Interviewer: What surface of this Rieske 2Fe-2S domain-containing protein, from an Acidobacteriota bacterium, does the antibody Fv cover?

Designer: Mostly loops and strands rich in aromatic side chains, with charged residues among them. All structures and binding effects here are computed, not measured.

Interviewer: The target sequence is: MSDKRLYKIATKDEIKPGSGKSVNVGRDTIAIFNFDGEFYALDDLCPHRGAPLCEGFLDAGKVFCPWHCFDFNLKTGESETIPSMRVQAYELKIDGDDIYLLY

The starting heavy (HC) and light (LC) variable domains are: VH: QVQLVQSGAEVKKPGSSVKVSCKASGGFDSDDTISWVRQAPGQGLEWMGWIHPEYSKTNYAQKFQGRVIITADESSNTAYMELNSLKSEDTAVYYCAKHFHARDEDSGVLRRSALDIWGQGTMVTVSS VL: DIVLTQTPLSLPVSLGDQASISCRSSQSLLEYEKFIQLHWYLQKPGQSPKLLIYKISNRFSGVPDRFSGSGSGTDFTLKISRVEAEDLGVYFCSQFFPPFSLTFGAGTKLELK

Co-folded model of the target and the binder:
């Protein structure tokens, strides 16, 4: 993608540690996660059945889908359990308390 | 309306293995997750592990790690629990049970939840 | 692992009594309240367990309204407003953390005096 832009999508205090929040950017729904004070962004839709990953549990650098507990790495979007499953990961830029998505 | 029908009682010697079957009469749904739970005579319930049949994704209780193998055959709508290296303390009724999905009250998201459908149980007796 | 401690282990009652069963978790469930679930099951003699209450306070389909669940943190309670003969048996609380673990309390036997 040669034409990415920065979108302000949240502030740090809107996303408590151990939780996620979904935002709509263009036609995509993107999950933003706070894991141990670090922020990550993935496509929100689990590729299995479309469950929202922003509602999943965070552990060991992964999010677990709420429906069937498929895991996705927060940095890469790759599933350790099912290697053919993955979601798009996105880059974030932090400026003070503001979180920007590179989209 | 799904029923879980388990295989019949078994008598086993110490050191052997047992494989209990659990057939879903209406077939497995793609969302189904099956747990195995045992109950020794006069004792409480003890979770052994679960399987999500579509991808054969399993999770085992730490106590049984290395001795239990949970599998599923989607073509026959049957889950299996195999327990190896049997001891007399493995004498128990073994249940399969299905998880349902409950909605989160605030988000409406379906989340795997409690065991709503239980098989009839399979007595496994381990004696010399 | 989360340990669930049920009290009492045996609860003698007369029909028509109120009954109260306690389940205490070894760890607070508040931090992961959305993800760690607390359930109640009844096992009648010679039968498989049946689900009564899921997620602390939700009565499962077909469960009479004399059953209620409550609690938060480490302390959870199942109440029966008027015990009937069909309510006799062993009550288990259970913790379910879907990615990782499922545990049961030791059970509370509800029995006639």
């Amino acid at each position: 993608m040669s034409d990415k832009r920065l979108y302000k999508i949240a502030t740090k205090d809107e996303i408590k540690p151990g939780s996620g929040k979904s935002v709509n950017v263009g036609r995509d729904t993107i999950a933003i996660f706070n894991f141990d004070g670090e922020f990550y962004a993935l496509d929100d839709l689990c590729p299995h059945r479309g469950a929202p990953l922003c509602e999943g549990f965070l552990d060991a650098g992964k999010v677990f889908c709420p429906w069937h507990c498929f895991d996705f790495n927060l940095k890469t979007g790759e599933s350790e359990t099912i290697p053919s499953m993955r979601v798009q990961a996105y880059e974030l830029k932090i400026d003070g308390d503001d979180i920007y998505l590179l989209y | 309306q799904v029923q879980l029908v388990q295989s019949g009682a078994e008598v086993k010697k110490p050191g052997s293995s047992v494989k209990v079957s659990c057939k879903a009469s209406g077939g497995f749904d793609s969302d189904d997750t099956i747990s195995w739970v045992r109950q020794a005579p006069g004792q409480g319930l003890e979770w052994m592990g679960w399987i999500h049949p579509e991808y054969s994704k399993t999770n085992y209780a730490q106590k049984f790690q290395g001795r239990v193998i949970i599998t599923a055959d989607e073509s026959s709508n049957t889950a299996y629990m195999e327990l190896n290296s049997l001891k007399s303390e493995d004498t128990a009724v073994y249940y399969c049970a299905k998880h349902f999905h409950a909605r989160d009250e605030d988000s409406g998201v379906l989340r795997r939840s409690a065991l709503d459908i239980w098989g009839q149980g399979t007595m496994v007796t381990v004696s010399s | 692992d989360i340990v669930l401690t049920q009290t009492p282990l045996s609860l003698p009652v007369s029909l028509g009594d109120q009954a109260s069963i306690s389940c205490r978790s070894s760890q607070s469930l508040l931090e992961y309240e959305k993800f760690i679930q607390l359930h109640w099951y009844l096992q009648k003699p010679g039968q498989s367990p049946k689900l009564l209450i899921y997620k602390i306070s939700n009565r499962f389909s077909g469960v009479p309204d004399r059953f209620s669940g409550s609690g938060s943190g480490t302390d959870f309670t199942l109440k029966i407003s008027r015990v009937e003969a069909e309510d006799l048996g062993v009550y288990f609380c259970s913790q379910f953390f879907p990615p990782f673990s499922l545990t049961f309390g030791a059970g509370t036997k509800l029995e006639l005096k």

Numbering is sequential along each chain, and residues without HC or LC belong to the target. What do HC Ser30Asp and HC Ser107Phe do?

Designer: They are predicted to be severely damaging. HC Ser30 hydrogen-bonds to Arg49, and HC Ser107 only grazes Glu55. Aspartate might seem to suit arginine, but the candidate has no reliable docked structure to explain the loss.

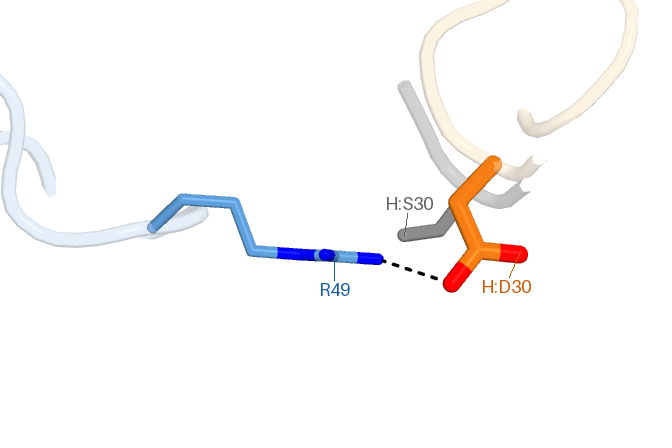
HC Ser30Asp beside Arg49, with the old side chain gray, the new one orange and target residues blue. Throughout, dashed lines are the polar contacts of just the one model drawn; the discussion ignores those that don't recur across predictions.

Interviewer: How about HC Val109Gly, LC Tyr32Ser and LC Lys34Gly?

Designer: These are expected to reduce affinity sharply. The original side chains supply, respectively, packing against Pro52, Glu55 and Pro66, contact with Phe57, and a salt bridge to Glu55. No dependable pose emerges, plausibly because such small replacements strip that support away.

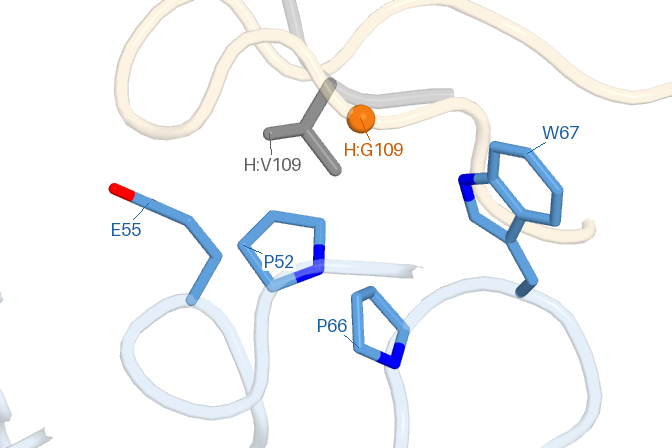
HC Val109Gly overlaid on the earlier pose, near Pro52, Glu55 and Pro66.

Interviewer: And HC Tyr55Trp, HC Ser107Asp, HC Leu110Phe and LC Phe35Leu?

Designer: The set is predicted to be very damaging. HC Tyr55 nestles against His48, Phe70, Ile82 and Met85, HC Leu110 against Trp67, and LC Phe35 against Gly56 and Phe57. Larger rings might crowd the interface, and aspartate might repel Glu55, but the candidate cannot be placed confidently.

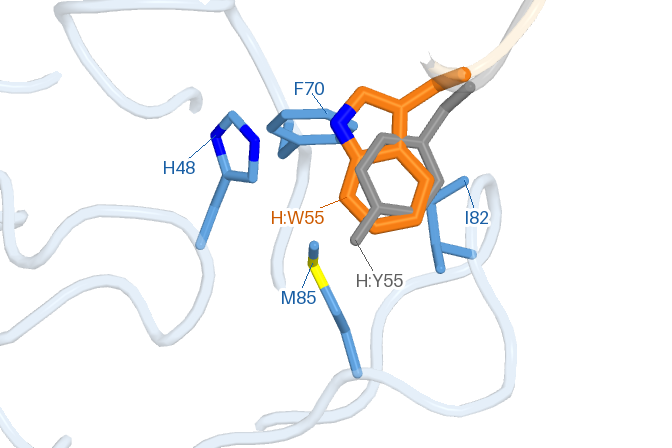
HC Tyr55Trp overlaid on the earlier pose, among His48, Phe70, Ile82 and Met85.

Interviewer: What about HC Val109His with HC Arg112Gln?

Designer: The pair is expected to enhance affinity and becomes the working design. In CDR-H3, HC His109 keeps Pro52 and Glu55 but releases Pro66. HC Gln112 trades arginine's contacts with His68 for a backbone-to-backbone hydrogen bond with Pro66. Hydrogen bonds shift elsewhere too, so the loop may be settling differently.

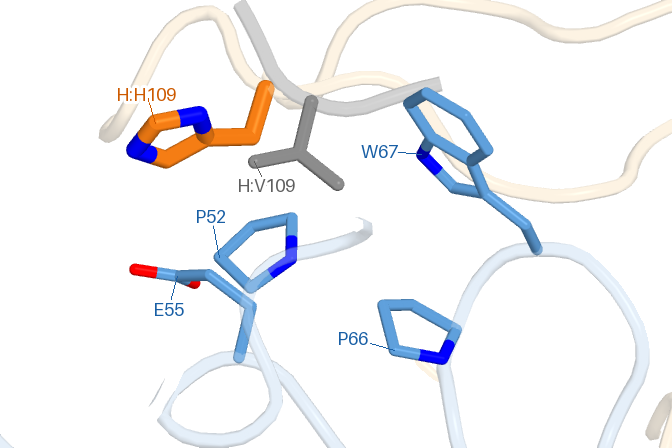
HC Val109His beside Pro52, Glu55, Pro66 and Trp67.

Interviewer: Suppose HC Arg103Glu comes with HC His109Val and HC Gln112Arg?

Designer: A large reduction in affinity is expected. The reversions replace residues touching Pro52, Glu55 and Pro66, and no trustworthy pose remains. HC Arg103 has no lasting target contact, so its charge reversal may act indirectly.

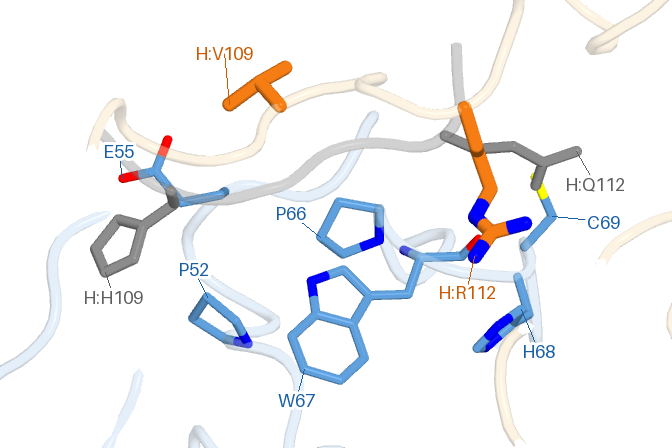
HC His109Val and HC Gln112Arg overlaid on the earlier pose, near Glu55, Pro66 and His68.

Interviewer: How do HC Tyr55Phe, HC His101Arg, LC Tyr32Met and LC Phe100Tyr fare?

Designer: Together they are predicted to be damaging. HC Phe55 and LC Met32 preserve their packing, and LC Tyr100 adds a hydrogen bond to Asp59. However, HC Arg101 loses histidine's packing and hydrogen bond with Trp67, and HC Gln112 switches from Pro66 to Trp67's backbone. That disturbance is a plausible cause.

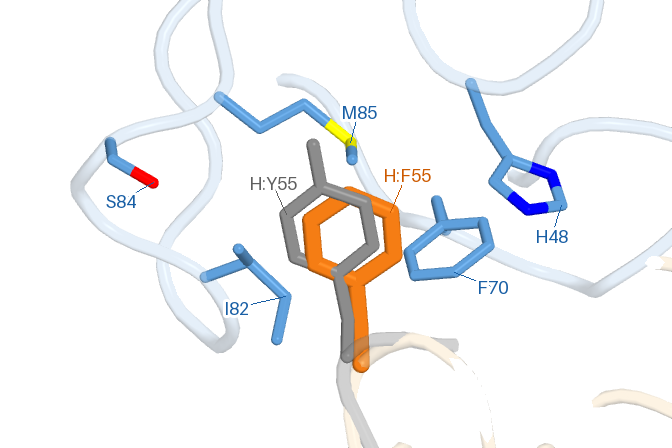
HC Tyr55Phe among His48, Phe70, Ile82 and Met85.

Interviewer: What follows from HC Lys57Tyr, HC His109Val and HC Gln112Leu?

Designer: This candidate is predicted to be advantageous, and all its substitutions carry forward. Where lysine touches only Phe70, HC Tyr57 also reaches Cys69, Thr81 and Ile82 and hydrogen-bonds to Cys69's backbone. HC Val109 regains Pro66, and HC Leu112 keeps the Pro66 backbone bond. Broader packing may explain the gain.

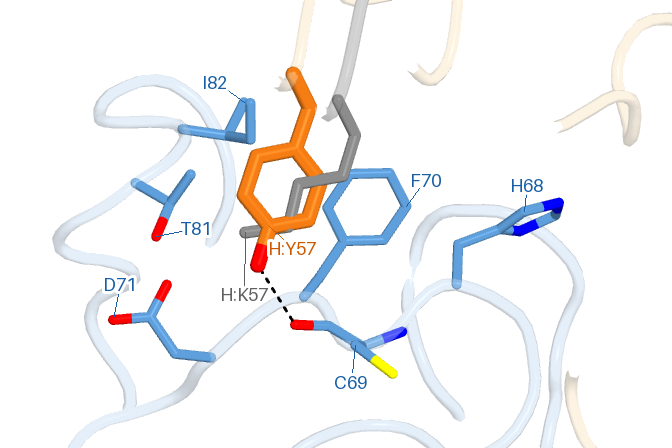
HC Lys57Tyr beside Cys69, Phe70, Thr81 and Ile82.

Interviewer: And HC Asp29Phe, HC Thr33Ile, HC Tyr57Lys and HC Leu110Arg?

Designer: Expected to enhance affinity, this set becomes the working design. HC Ile33 rests against His68, which threonine scarcely reaches, and HC Arg110 adds a backbone hydrogen bond to the existing Trp67 packing. HC Lys57 retains only Phe70 and Thr81, while HC position 29 makes no steady contact either way. Closer engagement of Trp67 and His68 may outweigh losing the tyrosine.

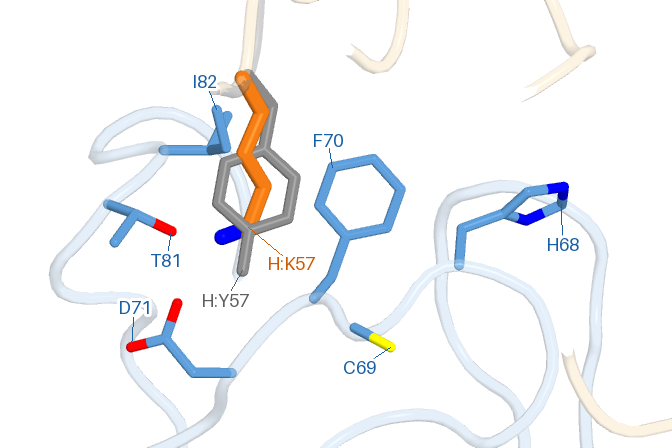
HC Tyr57Lys beside Cys69, Phe70, Thr81 and Ile82.

Interviewer: What about HC Phe28Leu with HC His52Phe?

Designer: Affinity is expected to fall. HC Phe52 touches His48, His68 and Phe70 just as histidine does, and neither residue at HC position 28 holds the target. The contacts leave this unexplained.

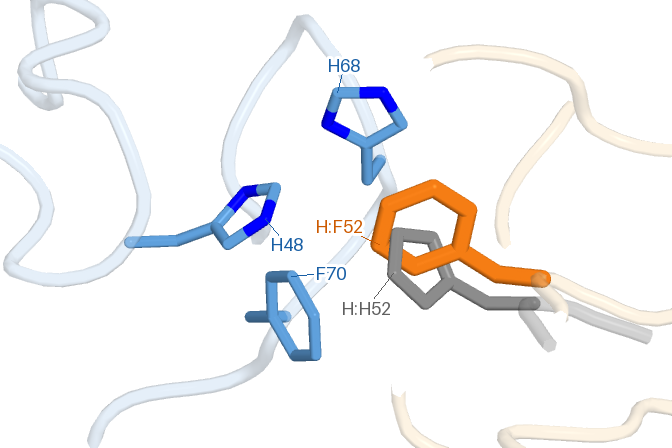
HC His52Phe among His48, His68 and Phe70.

Interviewer: How do HC Phe28Val, HC Ser107Asp and LC Pro99Leu compare?

Designer: They are predicted to be strongly damaging. HC Val28 stays off the target, but HC Asp107 brings negative charge close to Glu55. LC Leu99 keeps Phe64 while exchanging Cys69 for Asp59. Repulsion and a reshaped CDR-L3 could both contribute.

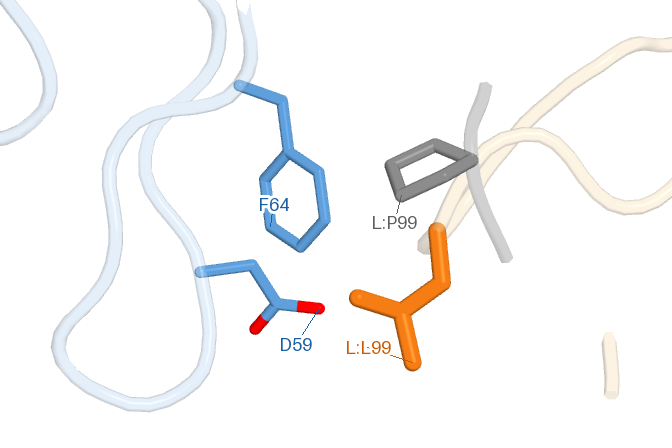
LC Pro99Leu near Asp59 and Phe64, with the old binder overlaid on the new pose.

Interviewer: And HC Glu54Arg, HC Arg110Tyr, LC Phe97Tyr and LC Pro99Ala?

Designer: The prediction is a steep drop in affinity. HC Glu54 hydrogen-bonds to His48 and forms a salt bridge with Arg49, whereas arginine there faces a like charge. HC Tyr110 keeps its backbone bond but loses Trp67 packing. The LC replacements let go of Phe57, Phe64 and Cys69. Any of these losses could matter.

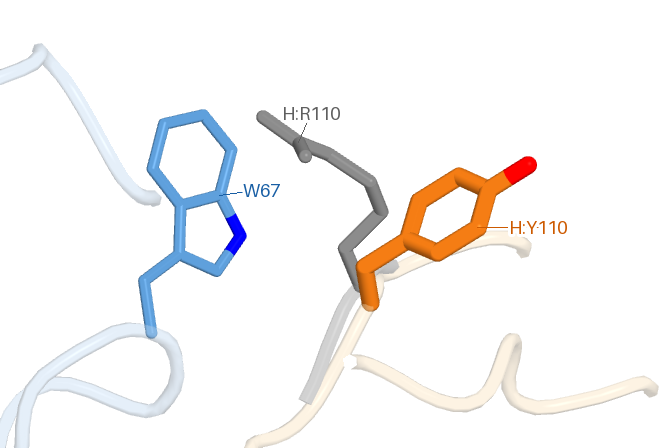
HC Arg110Tyr beside Trp67.

Interviewer: What happens with HC Ile33Thr and HC Leu112Arg?

Designer: Restoring these starting residues is predicted to be highly damaging. HC Thr33 loses the His68 contact, and HC Arg112 leans on Cys69 instead of bonding to Pro66's backbone. This suggests that at least one of the replaced hydrophobic residues helps seat the heavy chain.

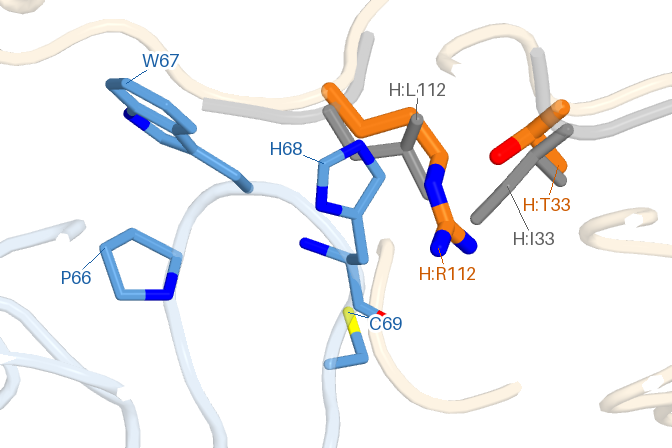
HC Leu112Arg and HC Ile33Thr near Pro66, His68 and Cys69.

Interviewer: How about LC Tyr32Val with LC Pro99Glu?

Designer: These are expected to reduce affinity. LC Val32 leaves Phe57 and merely brushes Pro17 and Gly18. LC Glu99 keeps Phe64 and gains a salt bridge to Lys62, but loses Cys69 and sits near the negative Asp59. The new attraction apparently cannot offset those costs.

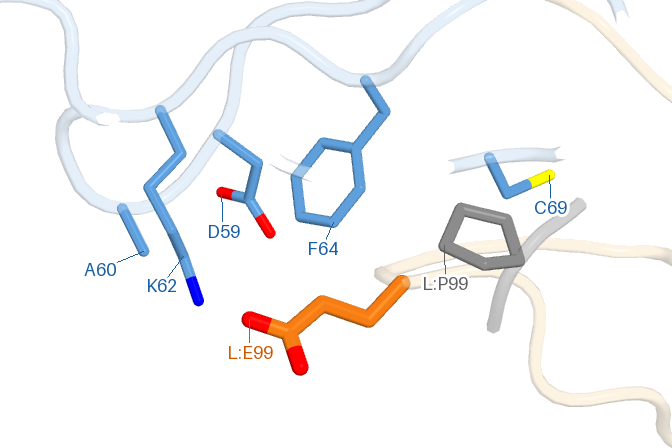
LC Pro99Glu near Asp59, Lys62, Phe64 and Cys69.

Interviewer: And HC Lys57His with LC Phe35Ile?

Designer: The combination is predicted to be damaging. HC His57 preserves contact with Phe70 and Thr81, but LC Ile35 no longer reaches Gly56 or Phe57. The missing aromatic ring is the likelier cause, though it is not isolated.

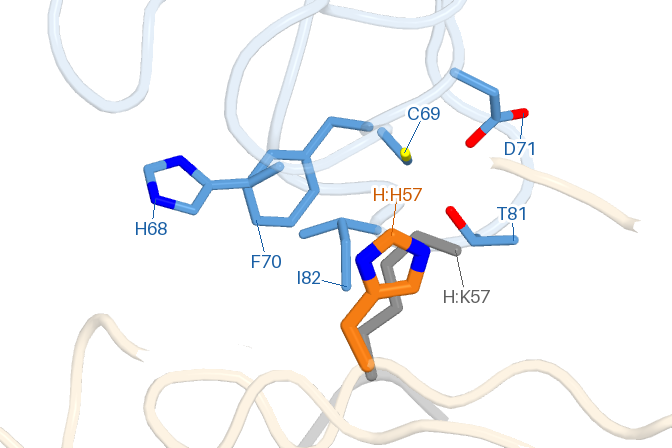
HC Lys57His beside Phe70 and Thr81.

Interviewer: Which design comes out best overall?

Designer: The one carrying HC Asp29Phe, HC Thr33Ile, HC Leu110Arg and HC Arg112Leu relative to the start. It is expected to enhance affinity greatly, and its interface is modelled with confidence.

Its sequence is: VH: QVQLVQSGAEVKKPGSSVKVSCKASGGFFSDDIISWVRQAPGQGLEWMGWIHPEYSKTNYAQKFQGRVIITADESSNTAYMELNSLKSEDTAVYYCAKHFHARDEDSGVRRLSALDIWGQGTMVTVSS VL: DIVLTQTPLSLPVSLGDQASISCRSSQSLLEYEKFIQLHWYLQKPGQSPKLLIYKISNRFSGVPDRFSGSGSGTDFTLKISRVEAEDLGVYFCSQFFPPFSLTFGAGTKLELK

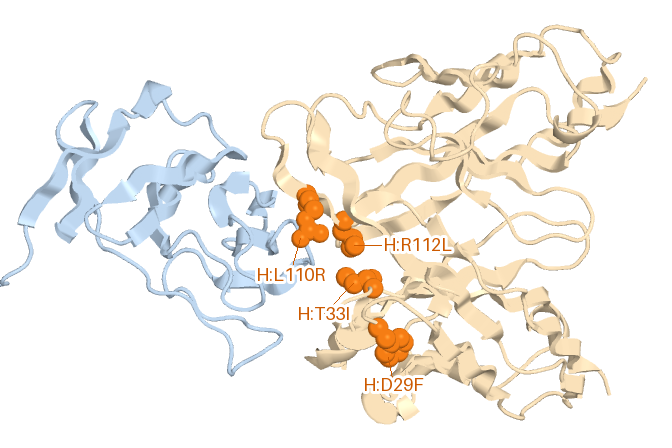
The final complex, with the target pale blue, the binder pale orange and side chains differing from the start as orange spheres.

Interviewer: So what does this target want from a binder?

Designer: The predictions favor close packing along Pro66, Trp67 and His68, using hydrophobic HC Ile33, HC Val109 and HC Leu112, alongside HC His101 and HC Arg110 on Trp67. They favor rings at HC His52 and HC Tyr55 around His48 and Phe70, aromatics at LC positions 32, 35, 97 and 100 around Phe57, and compact LC Pro99 against Phe64 and Cys69. Charges should be complementary, with HC Asp31 and HC Glu54 facing Arg49, and LC Lys34 facing Glu55.

They disfavor extra acid near Glu55 or Asp59, positive charge beside Arg49, arginine at HC position 112, and losing the rings around Phe57. Because every candidate combines substitutions, each single-position preference remains an inference.